# Designing an antibody Fv against a head-tail adaptor

The target is the head-tail adaptor from an unclassified Novosphingobium: MIAGRLTMRAAIERNEATGSDAWNAPAAPVFVSIGEPVACFIWSEKAADLVDGGKNAETETYRALFALAAPIQPRDVITTVKNRAGVEVLPGRIEIMGPIQRKHTHLECNLRRIS

The starting Fv, with heavy (H:) and light (L:) chains each numbered sequentially: VH: EVQLVQSGGGLVQPGRSLRLSCTASGFTSSDSYYSWVRQAPGKGLEWVGFIRSKANGYTTEYAASVKGRFTISRDDSKSIAYLQMNSLKTEDTAVYYCTRNDDYDEYWGQGTLVTVSS VL: DVVMTQSPLSLPVTPGEPASISCRSSQSISSSSSYLLLDWYLQKPGQSPQLLIYLDSQLNSGVPDRFSGSGSGTDFTLKISRVEAEDVGVYYCMQLHSNELFTFGPGTKVDIK

A model of the two together, with the target as the first chain:
């Protein structure tokens, strides 16, 4: 049932950088594909503006359903989302936010546009 | 062609058991759930349960009305899903449908009538 | 438990005219989201059910664009902009809640008057 509703495909990359550089700072990110595009369905949510206390930022946020076996992790980056016709429907880079909630038939999580 | 062909069913007395089969052919993905949905005569649809894929450990979920009496299983080497129905009651009388997805598309079997009557 | 209701339970229609079917859930699921886990099925006479609309408003493959879905909170609507004779059958809404399993509505029988 729900698996057939996941009509989008997301290409996903993961930061594989480890350790620190020679200055003991975190190593620069090295994003590497995690494999084949993952079955999903993504829709936009209106972000609450952050005001008072230091920021007035408008952040595009999304919610996603992913296949239950999808190998996604928090901080993974979606680079391309295509619909069933193969058309890109969500340009830019989008971060998978934690927590990733495991439901009976699928995964749910929030996403955030980062570029 | 992609299809689900159901078998089993028939007339049984209350308290007896019956096993339904759902044979899948033409599917390109093995990472799909099987679900069972029933429809009592002249009534609406009722979800019965599902079995998750191998990648999800073949775990199952059931509607409260059948939990403890019905068991869903699958044999991926034969592309068959089963519904084992134990301790049958007259209220289990229905047409039983199996369903499965292949990528974007949802497929339904033709339905199998189970009649539970004395 | 979640209870789904539909209105009307019987809907006589004239081909070429619009039709509208309502579905109501006793409990909102994913209420913080702009999308709802609600599907619409059509069961034509003598056939197995078929998916028409998934995730509130998404048309399934091969479904004509005269069908549309919308909803928010606990209230959902399926619309047919211009009914055709092939649209006869029983329409079911079905909801998947975040932590619950599938629940069908009682159905709306659409028939030509």
């Amino acid at each position: 049932m729900i698996a057939g509703r996941l009509t989008m495909r997301a290409a996903i990359e993961r930061n594989e950088a480890t350790g620190s550089d020679a200055w003991n700072a975190p190593a620069a990110p090295v994003f590497v594909s995690i494999g084949e595009p993952v079955a999903c369905f993504i829709w936009s949510e209106k972000a609450a503006d952050l005001v008072d206390g230091g920021k007035n930022a408008e952040t595009e946020t999304y919610r996603a359903l992913f296949a239950l076996a999808a190998p996604i992790q928090p901080r993974d980056v979606i680079t391309t989302v295509k619909n069933r016709a193969g058309v890109e429907v969500l340009p830019g880079r989008i971060e998978i936010m934690g927590p990733i909630q495991r439901k009976h038939t699928h995964l749910e999580c929030n996403l955030r546009r980062i570029s | 062609e992609v299809q689900l062909v159901q078998s089993g069913g028939g007339l049984v007395q209350p308290g007896r058991s019956l096993r339904l089969s759902c044979t899948a052919s033409g599917f390109t993905s093995s990472d799909s759930y099987y679900s069972w949905v029933r429809q009592a005569p002249g009534k609406g649809l009722e979800w019965v349960g599902f079995i998750r894929s191998k990648a999800n450990g073949y775990t199952t979920e059931y509607a409260a009305s059948v939990k403890g009496r019905f068991t869903i299983s699958r044999d991926d080497s034969k592309s068959i899903a089963y519904l084992q129905m134990n301790s049958l009651k007259t209220e289990d009388t229905a047409v039983y449908y199996c369903t499965r997805n292949d990528d974007y598309d949802e497929y339904w079997g033709q339905g199998t009538l189970v009649t539970v009557s004395s | 438990d979640v209870v789904m209701t539909q209105s009307p339970l019987s809907l006589p229609v004239t081909p070429g005219e619009p039709a509208s079917i309502s579905c109501r859930s006793s409990q909102s699921i994913s209420s913080s989201s702009s999308y709802l886990l609600l599907d619409w099925y059509l069961q034509k006479p003598g056939q197995s059910p078929q998916l028409l609309i998934y995730l509130d408003s998404q048309l399934n493959s091969g479904v004509p664009d005269r069908f549309s879905g919308s909803g928010s909170g606990t209230d959902f609507t399926l619309k047919i902009s211009r009914v055709e004779a092939e649209d006869v059958g029983v329409y079911y809404c079905m909801q998947l809640h975040s932590n619950e399993l599938f629940t069908f509505g009682p159905g709306t029988k659409v028939d030509i008057k």

Every structure and outcome here comes from computation, and none has been measured in an experiment.

## 1. H:p.Asn101Asp

H:Asn101 in CDR-H3 hydrogen-bonds to the backbone of target Met1 and rests against Gly4. What happens when its amide becomes a carboxylate?

Predicted affinity rises, and this variant becomes the baseline. H:Asp101 hydrogen-bonds to the backbone of target Met1, Ala3 and Gly4, while H:Asp103 gains a salt bridge to target Arg9. A carboxylate probably suits the backbone NH groups of this N-terminal segment.

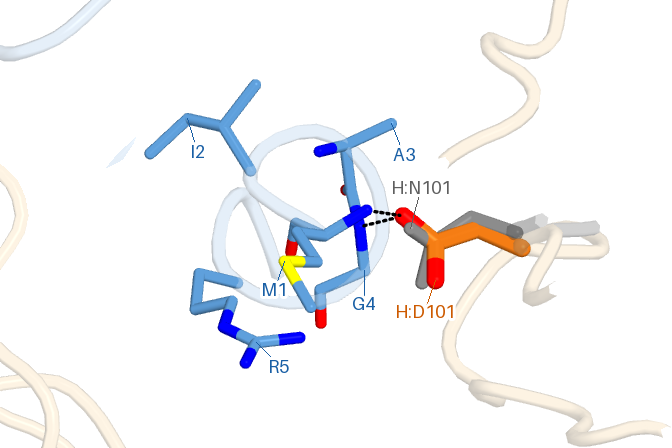
H:p.Asn101Asp beside target Met1 to Arg5, with the old side chain gray, the new one orange and target residues blue. Dashes in these pictures mark polar contacts in a single prediction; the discussion ignores those that don't recur across predictions.

## 2. H:p.Asn56Ile and H:p.Tyr104Asp

H:Asn56 in CDR-H2 touches target Leu68, and H:Tyr104 in CDR-H3 lies against Thr7, Arg9 and Arg84. How do isoleucine and aspartate fare in their places?

The pair comes out behind in the prediction. H:Ile56 adds target Ala69, but H:Asp104 keeps only Arg84, and the Arg9 salt bridge disappears. Losing the broad ring is a plausible cause, though neither mutation is tested alone.

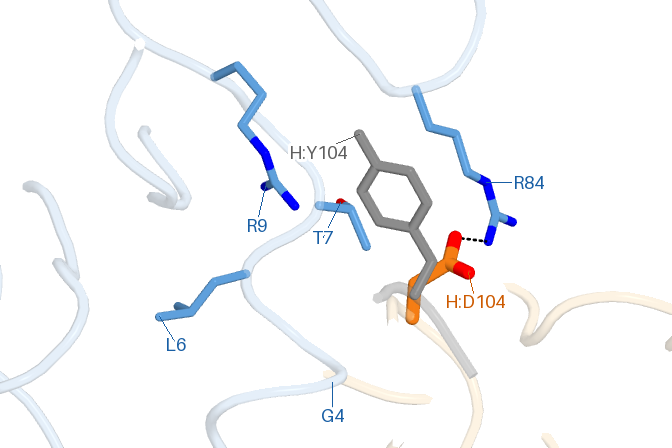
H:p.Tyr104Asp with target Thr7, Arg9 and Arg84.

## 3. H:p.Tyr33Asp and L:p.Phe102Tyr

H:Tyr33 in CDR-H1 and L:Phe102 in CDR-L3 both contact target Thr105, and the latter also meets Met1. What follows from changing both?

Predicted affinity holds about level, so the baseline stays. H:Asp33 has no lasting target contact, and L:Tyr102 retains only Met1. The contacts do not explain why these losses cost so little.

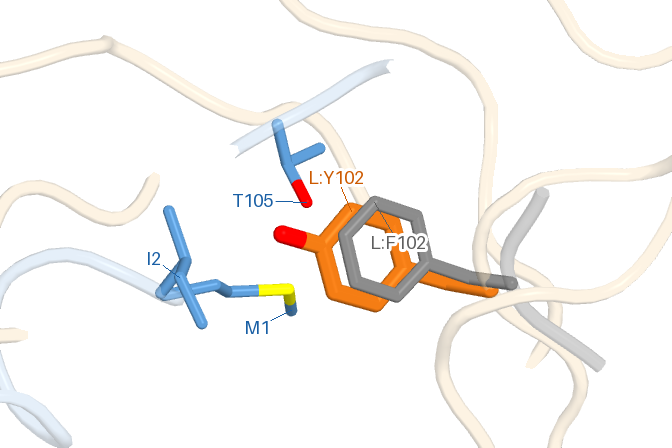
L:p.Phe102Tyr with target Met1, Ile2 and Thr105.

## 4. H:p.Asp103Tyr

H:Asp103 in CDR-H3 forms the salt bridge to target Arg9. What if an aromatic ring takes its place?

The modelled interaction gets weaker. H:Tyr103 reaches target Ala3, Leu6 and Ala39, but the bridge is gone, as are the contacts of H:Trp108 with target Met1 and L:Leu37 with Leu65. In this setting, the new packing apparently does not repay those losses.

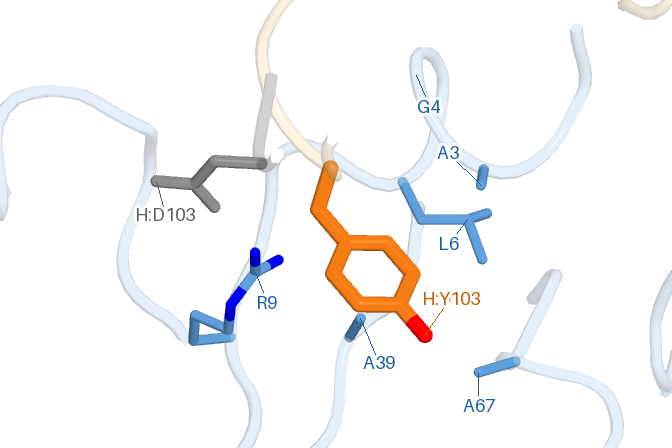
H:p.Asp103Tyr with target Ala3, Leu6, Arg9 and Ala39.

## 5. H:p.Asp101Phe and L:p.Met94Phe

H:Asp101 bonds to the target's N-terminal backbone, and L:Met94 in CDR-L3 touches target Met1. How does this region respond to two phenylalanines?

Predicted affinity falls. Both rings contact Met1, but the hydrogen bonds from position 101 vanish, along with one from L:Tyr54 to target Thr7. The missing polar contacts probably matter, although the two mutations cannot be separated.

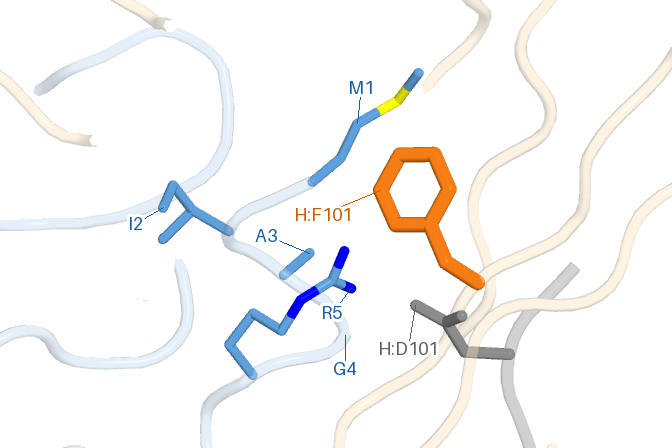
H:p.Asp101Phe with target Met1 to Arg5.

## 6. L:p.Leu96Tyr

L:Leu96 in CDR-L3 only grazes target Ile2 and Thr105. What does a longer side chain with a hydroxyl do here?

The prediction is essentially unchanged, and the mutation is not kept. L:Tyr96 hydrogen-bonds to the backbone of target His104 and leans on His106. Contacts lost elsewhere, at target Met1 and Leu65, may offset that gain.

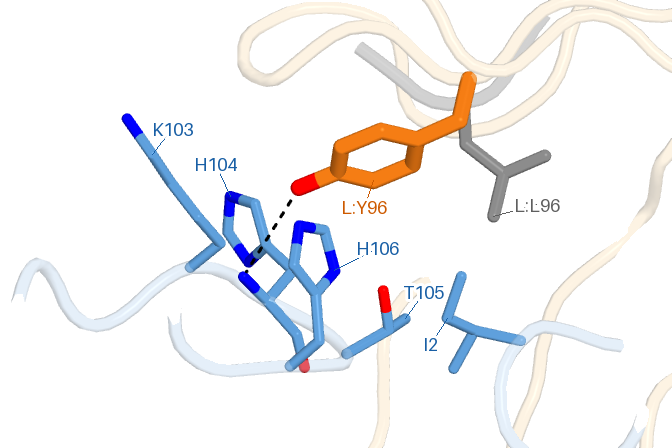
L:p.Leu96Tyr with target Ile2 and Lys103 to His106.

## 7. L:p.Asp39Asn

L:Asp39 in CDR-L1 makes a salt bridge with target Arg5. What happens if we keep its shape and remove its charge?

This variant trails the baseline in the prediction. L:Asn39 merely brushes target Met1, and Arg5 loses both the bridge and its hydrogen bond from L:Tyr41. The arginine seems to need an acidic partner.

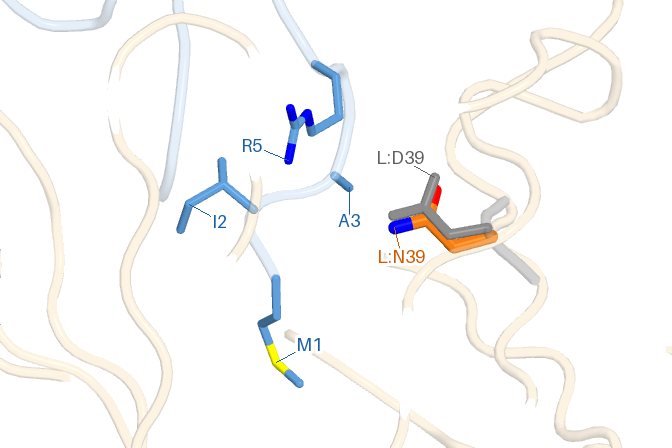
L:p.Asp39Asn with target Met1 and Arg5.

## 8. H:p.Asp101Met

H:Asp101 holds the backbone of target Met1, Ala3 and Gly4. How does a flexible, nonpolar methionine compare?

The modelled interaction weakens. H:Met101 touches only Gly4 and makes none of those hydrogen bonds. As a lone mutation, it supports the inference that this position needs a good hydrogen-bond acceptor.

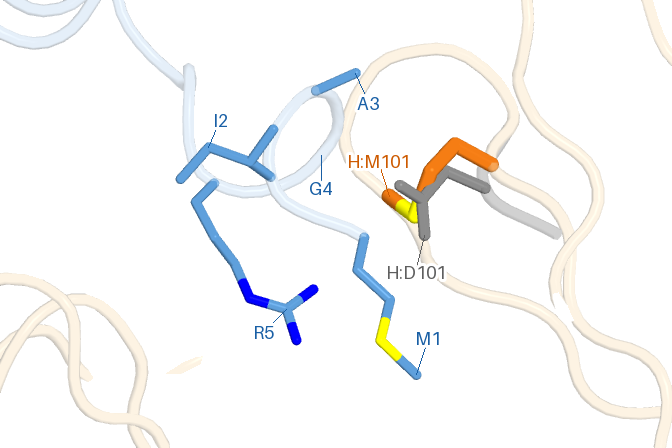
H:p.Asp101Met with target Met1 to Arg5.

## 9. H:p.Tyr33Val

The ring of H:Tyr33 sits against target Thr105. What comes of substituting a small, branched valine?

Predicted affinity drops. H:Val33 makes no persistent contact with the target, perhaps because it is too short. Reach cannot be the whole story, since aspartate also lost this contact in variant 3 and was tolerated alongside a second mutation.

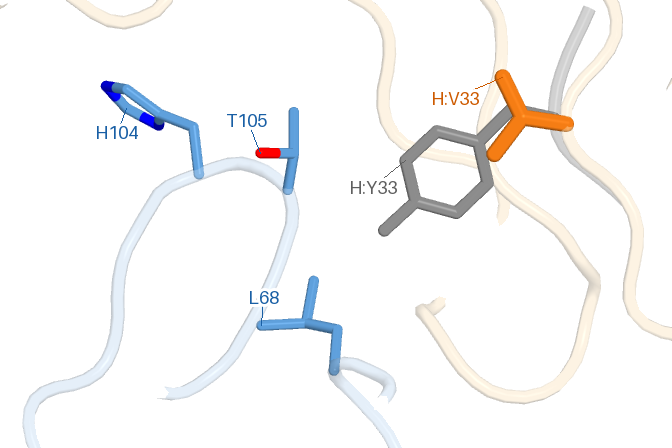
H:p.Tyr33Val with target Leu68, His104 and Thr105.

## 10. H:p.Arg52Ile and H:p.Asn56Asp

In CDR-H2, H:Arg52 hydrogen-bonds to the backbone of target His104, while H:Asn56 touches Leu68. Where does a more negative loop leave us?

It leaves us behind in the prediction. H:Asp56 still meets Leu68, but H:Ile52 only skims the target, and H:Asp101 loses its bond to target Ala3. Removing the arginine may be the cost, even though L:Glu100 now bonds to the His104 backbone, but the pairing leaves this open.

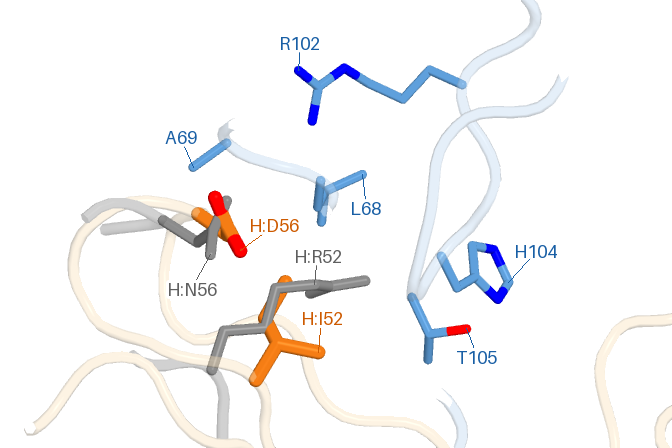
H:p.Arg52Ile and H:p.Asn56Asp with target Leu68, Ala69, His104 and Thr105.

## 11. H:p.Ser35Leu

H:Ser35 in CDR-H1 is only just within reach of target Met1. What is the effect of offering that methionine a leucine?

The modelled interaction becomes weaker. H:Leu35 does pack against Met1, and nothing else changes, so the contacts give no explanation. Crowding or the loss of the hydroxyl is possible.

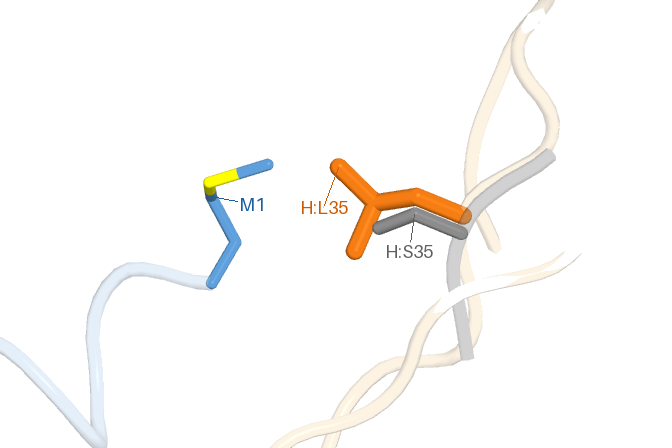
H:p.Ser35Leu with target Met1.

## 12. H:p.Asp101Leu and L:p.Ser98Tyr

H:Asp101 bonds to the target's first few residues, while L:Ser98 in CDR-L3 lightly touches target His104. What do leucine and tyrosine bring?

Together they lower predicted affinity. H:Leu101 contacts only target Ala3, and L:Tyr98 finds no stable partner. Either could contribute, but every variant with a nonpolar residue at H:101 has lost its backbone bonds and come out behind.

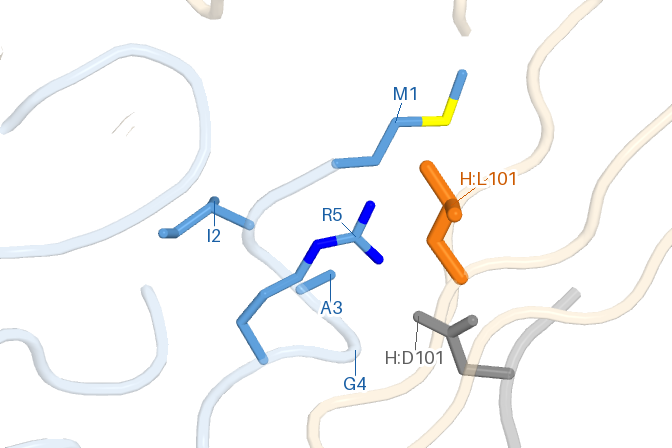
H:p.Asp101Leu with target Met1 to Arg5.

## 13. H:p.Tyr33Trp

H:Tyr33 still rests on target Thr105. What if its ring grows into an indole?

The variant comes out ahead in the prediction and is the new baseline. H:Trp33 keeps Thr105 and adds target Leu68, while H:Ser35 settles against Met1. The wider ring probably helps by spanning two target loops.

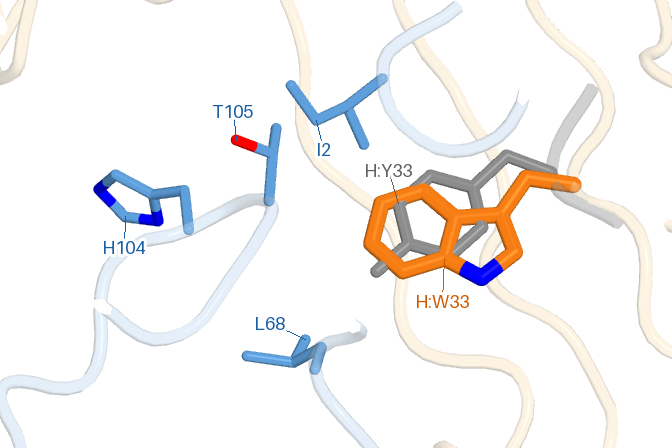
H:p.Tyr33Trp with target Ile2, Leu68, His104 and Thr105.

## 14. H:p.Phe50Tyr

H:Phe50 in CDR-H2 also lies against target Thr105. Does one added hydroxyl matter?

It does: predicted affinity falls. H:Tyr50 keeps Thr105, but target His104 loses its hydrogen bond from H:Glu61 and its contact with L:Leu101, engaging L:Glu100 instead. The hydroxyl may nudge this loop into a less favorable arrangement.

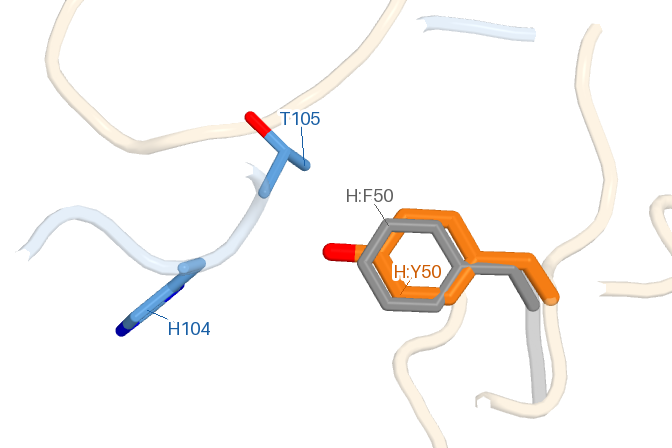
H:p.Phe50Tyr with target His104 and Thr105.

## 15. L:p.Ser34Ala

L:Ser34 in CDR-L1 has no regular contact with the target. What should we expect from removing its hydroxyl?

The modelled interaction stays much the same, and the baseline stands. L:Ala34 does not engage the target either, which likely explains the indifference.

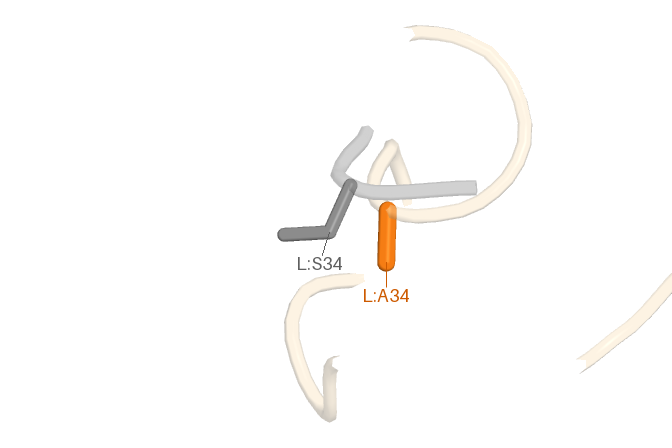
L:p.Ser34Ala, with no target residue near enough to draw.

## 16. H:p.Asp103Tyr and L:p.Leu96Tyr

H:Asp103 pairs with target Arg9, and L:Leu96 now grazes Thr105 and His106. What happens when both become tyrosine, with H:Trp33 in place?

The modelled interaction gets stronger, and both mutations are kept. H:Tyr103 nestles among target Ile2, Leu6, Ala39 and Ala67, with a backbone-to-backbone hydrogen bond to Leu6. L:Tyr96 contacts target Ala3, Lys103, His104 and His106 and bonds to the His104 backbone. H:Ser35 takes over the Met1 backbone bond from H:Asp101.

Singly, the first tyrosine came out behind and the second level. They may cooperate to reseat the target's N-terminus, but those earlier variants lacked H:Trp33, which may also play a part.

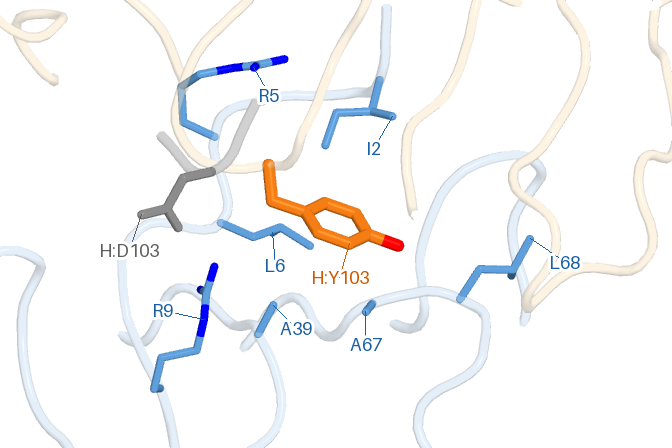
H:p.Asp103Tyr, with the old binder laid onto the new pose, near target Ile2, Leu6, Arg9, Ala39 and Ala67.

## The resulting design

The best design overall is variant 16, carrying H:p.Tyr33Trp, H:p.Asn101Asp, H:p.Asp103Tyr and L:p.Leu96Tyr. It comes out far ahead of the start in the prediction, with a confidently modelled interface.

Its sequence is: VH: EVQLVQSGGGLVQPGRSLRLSCTASGFTSSDSWYSWVRQAPGKGLEWVGFIRSKANGYTTEYAASVKGRFTISRDDSKSIAYLQMNSLKTEDTAVYYCTRDDYYDEYWGQGTLVTVSS VL: DVVMTQSPLSLPVTPGEPASISCRSSQSISSSSSYLLLDWYLQKPGQSPQLLIYLDSQLNSGVPDRFSGSGSGTDFTLKISRVEAEDVGVYYCMQYHSNELFTFGPGTKVDIK

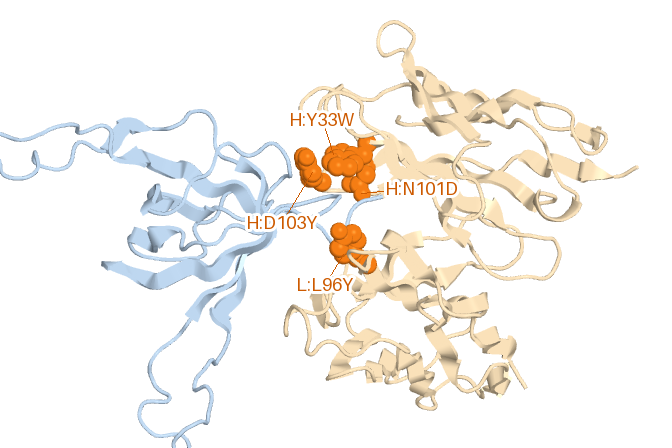
The whole final complex, with the target pale blue, the binder pale orange and side chains that differ from the start as orange spheres.

## What does this target want from a binder?

The predictions favor hydrogen-bonding partners for the target's N-terminal backbone, with hydrophobic groups around its side chains. In the final model, H:Asp101 bonds to the Ile2 backbone and H:Ser35 to that of Met1, while H:Trp108, L:Met94 and L:Phe102 surround the methionine. Target Arg5 appears to want an acid, supplied at first by L:Asp39 and finally by H:Asp101.

Large aromatics carry much of the remaining interface. H:Trp33 spans target Leu68 and Thr105, H:Phe50 meets His104 and Thr105, and H:Tyr104 covers Thr7, Arg9 and Arg84. Tyrosines at H:103 and L:96 are favored as a pair alongside H:Trp33.

The predictions argue against nonpolar residues at H:101, neutralizing L:Asp39, valine at H:33, leucine at H:35 and tyrosine at H:50. Less certainly, since each was changed only in a pair, they also favor keeping H:Arg52 and H:Tyr104.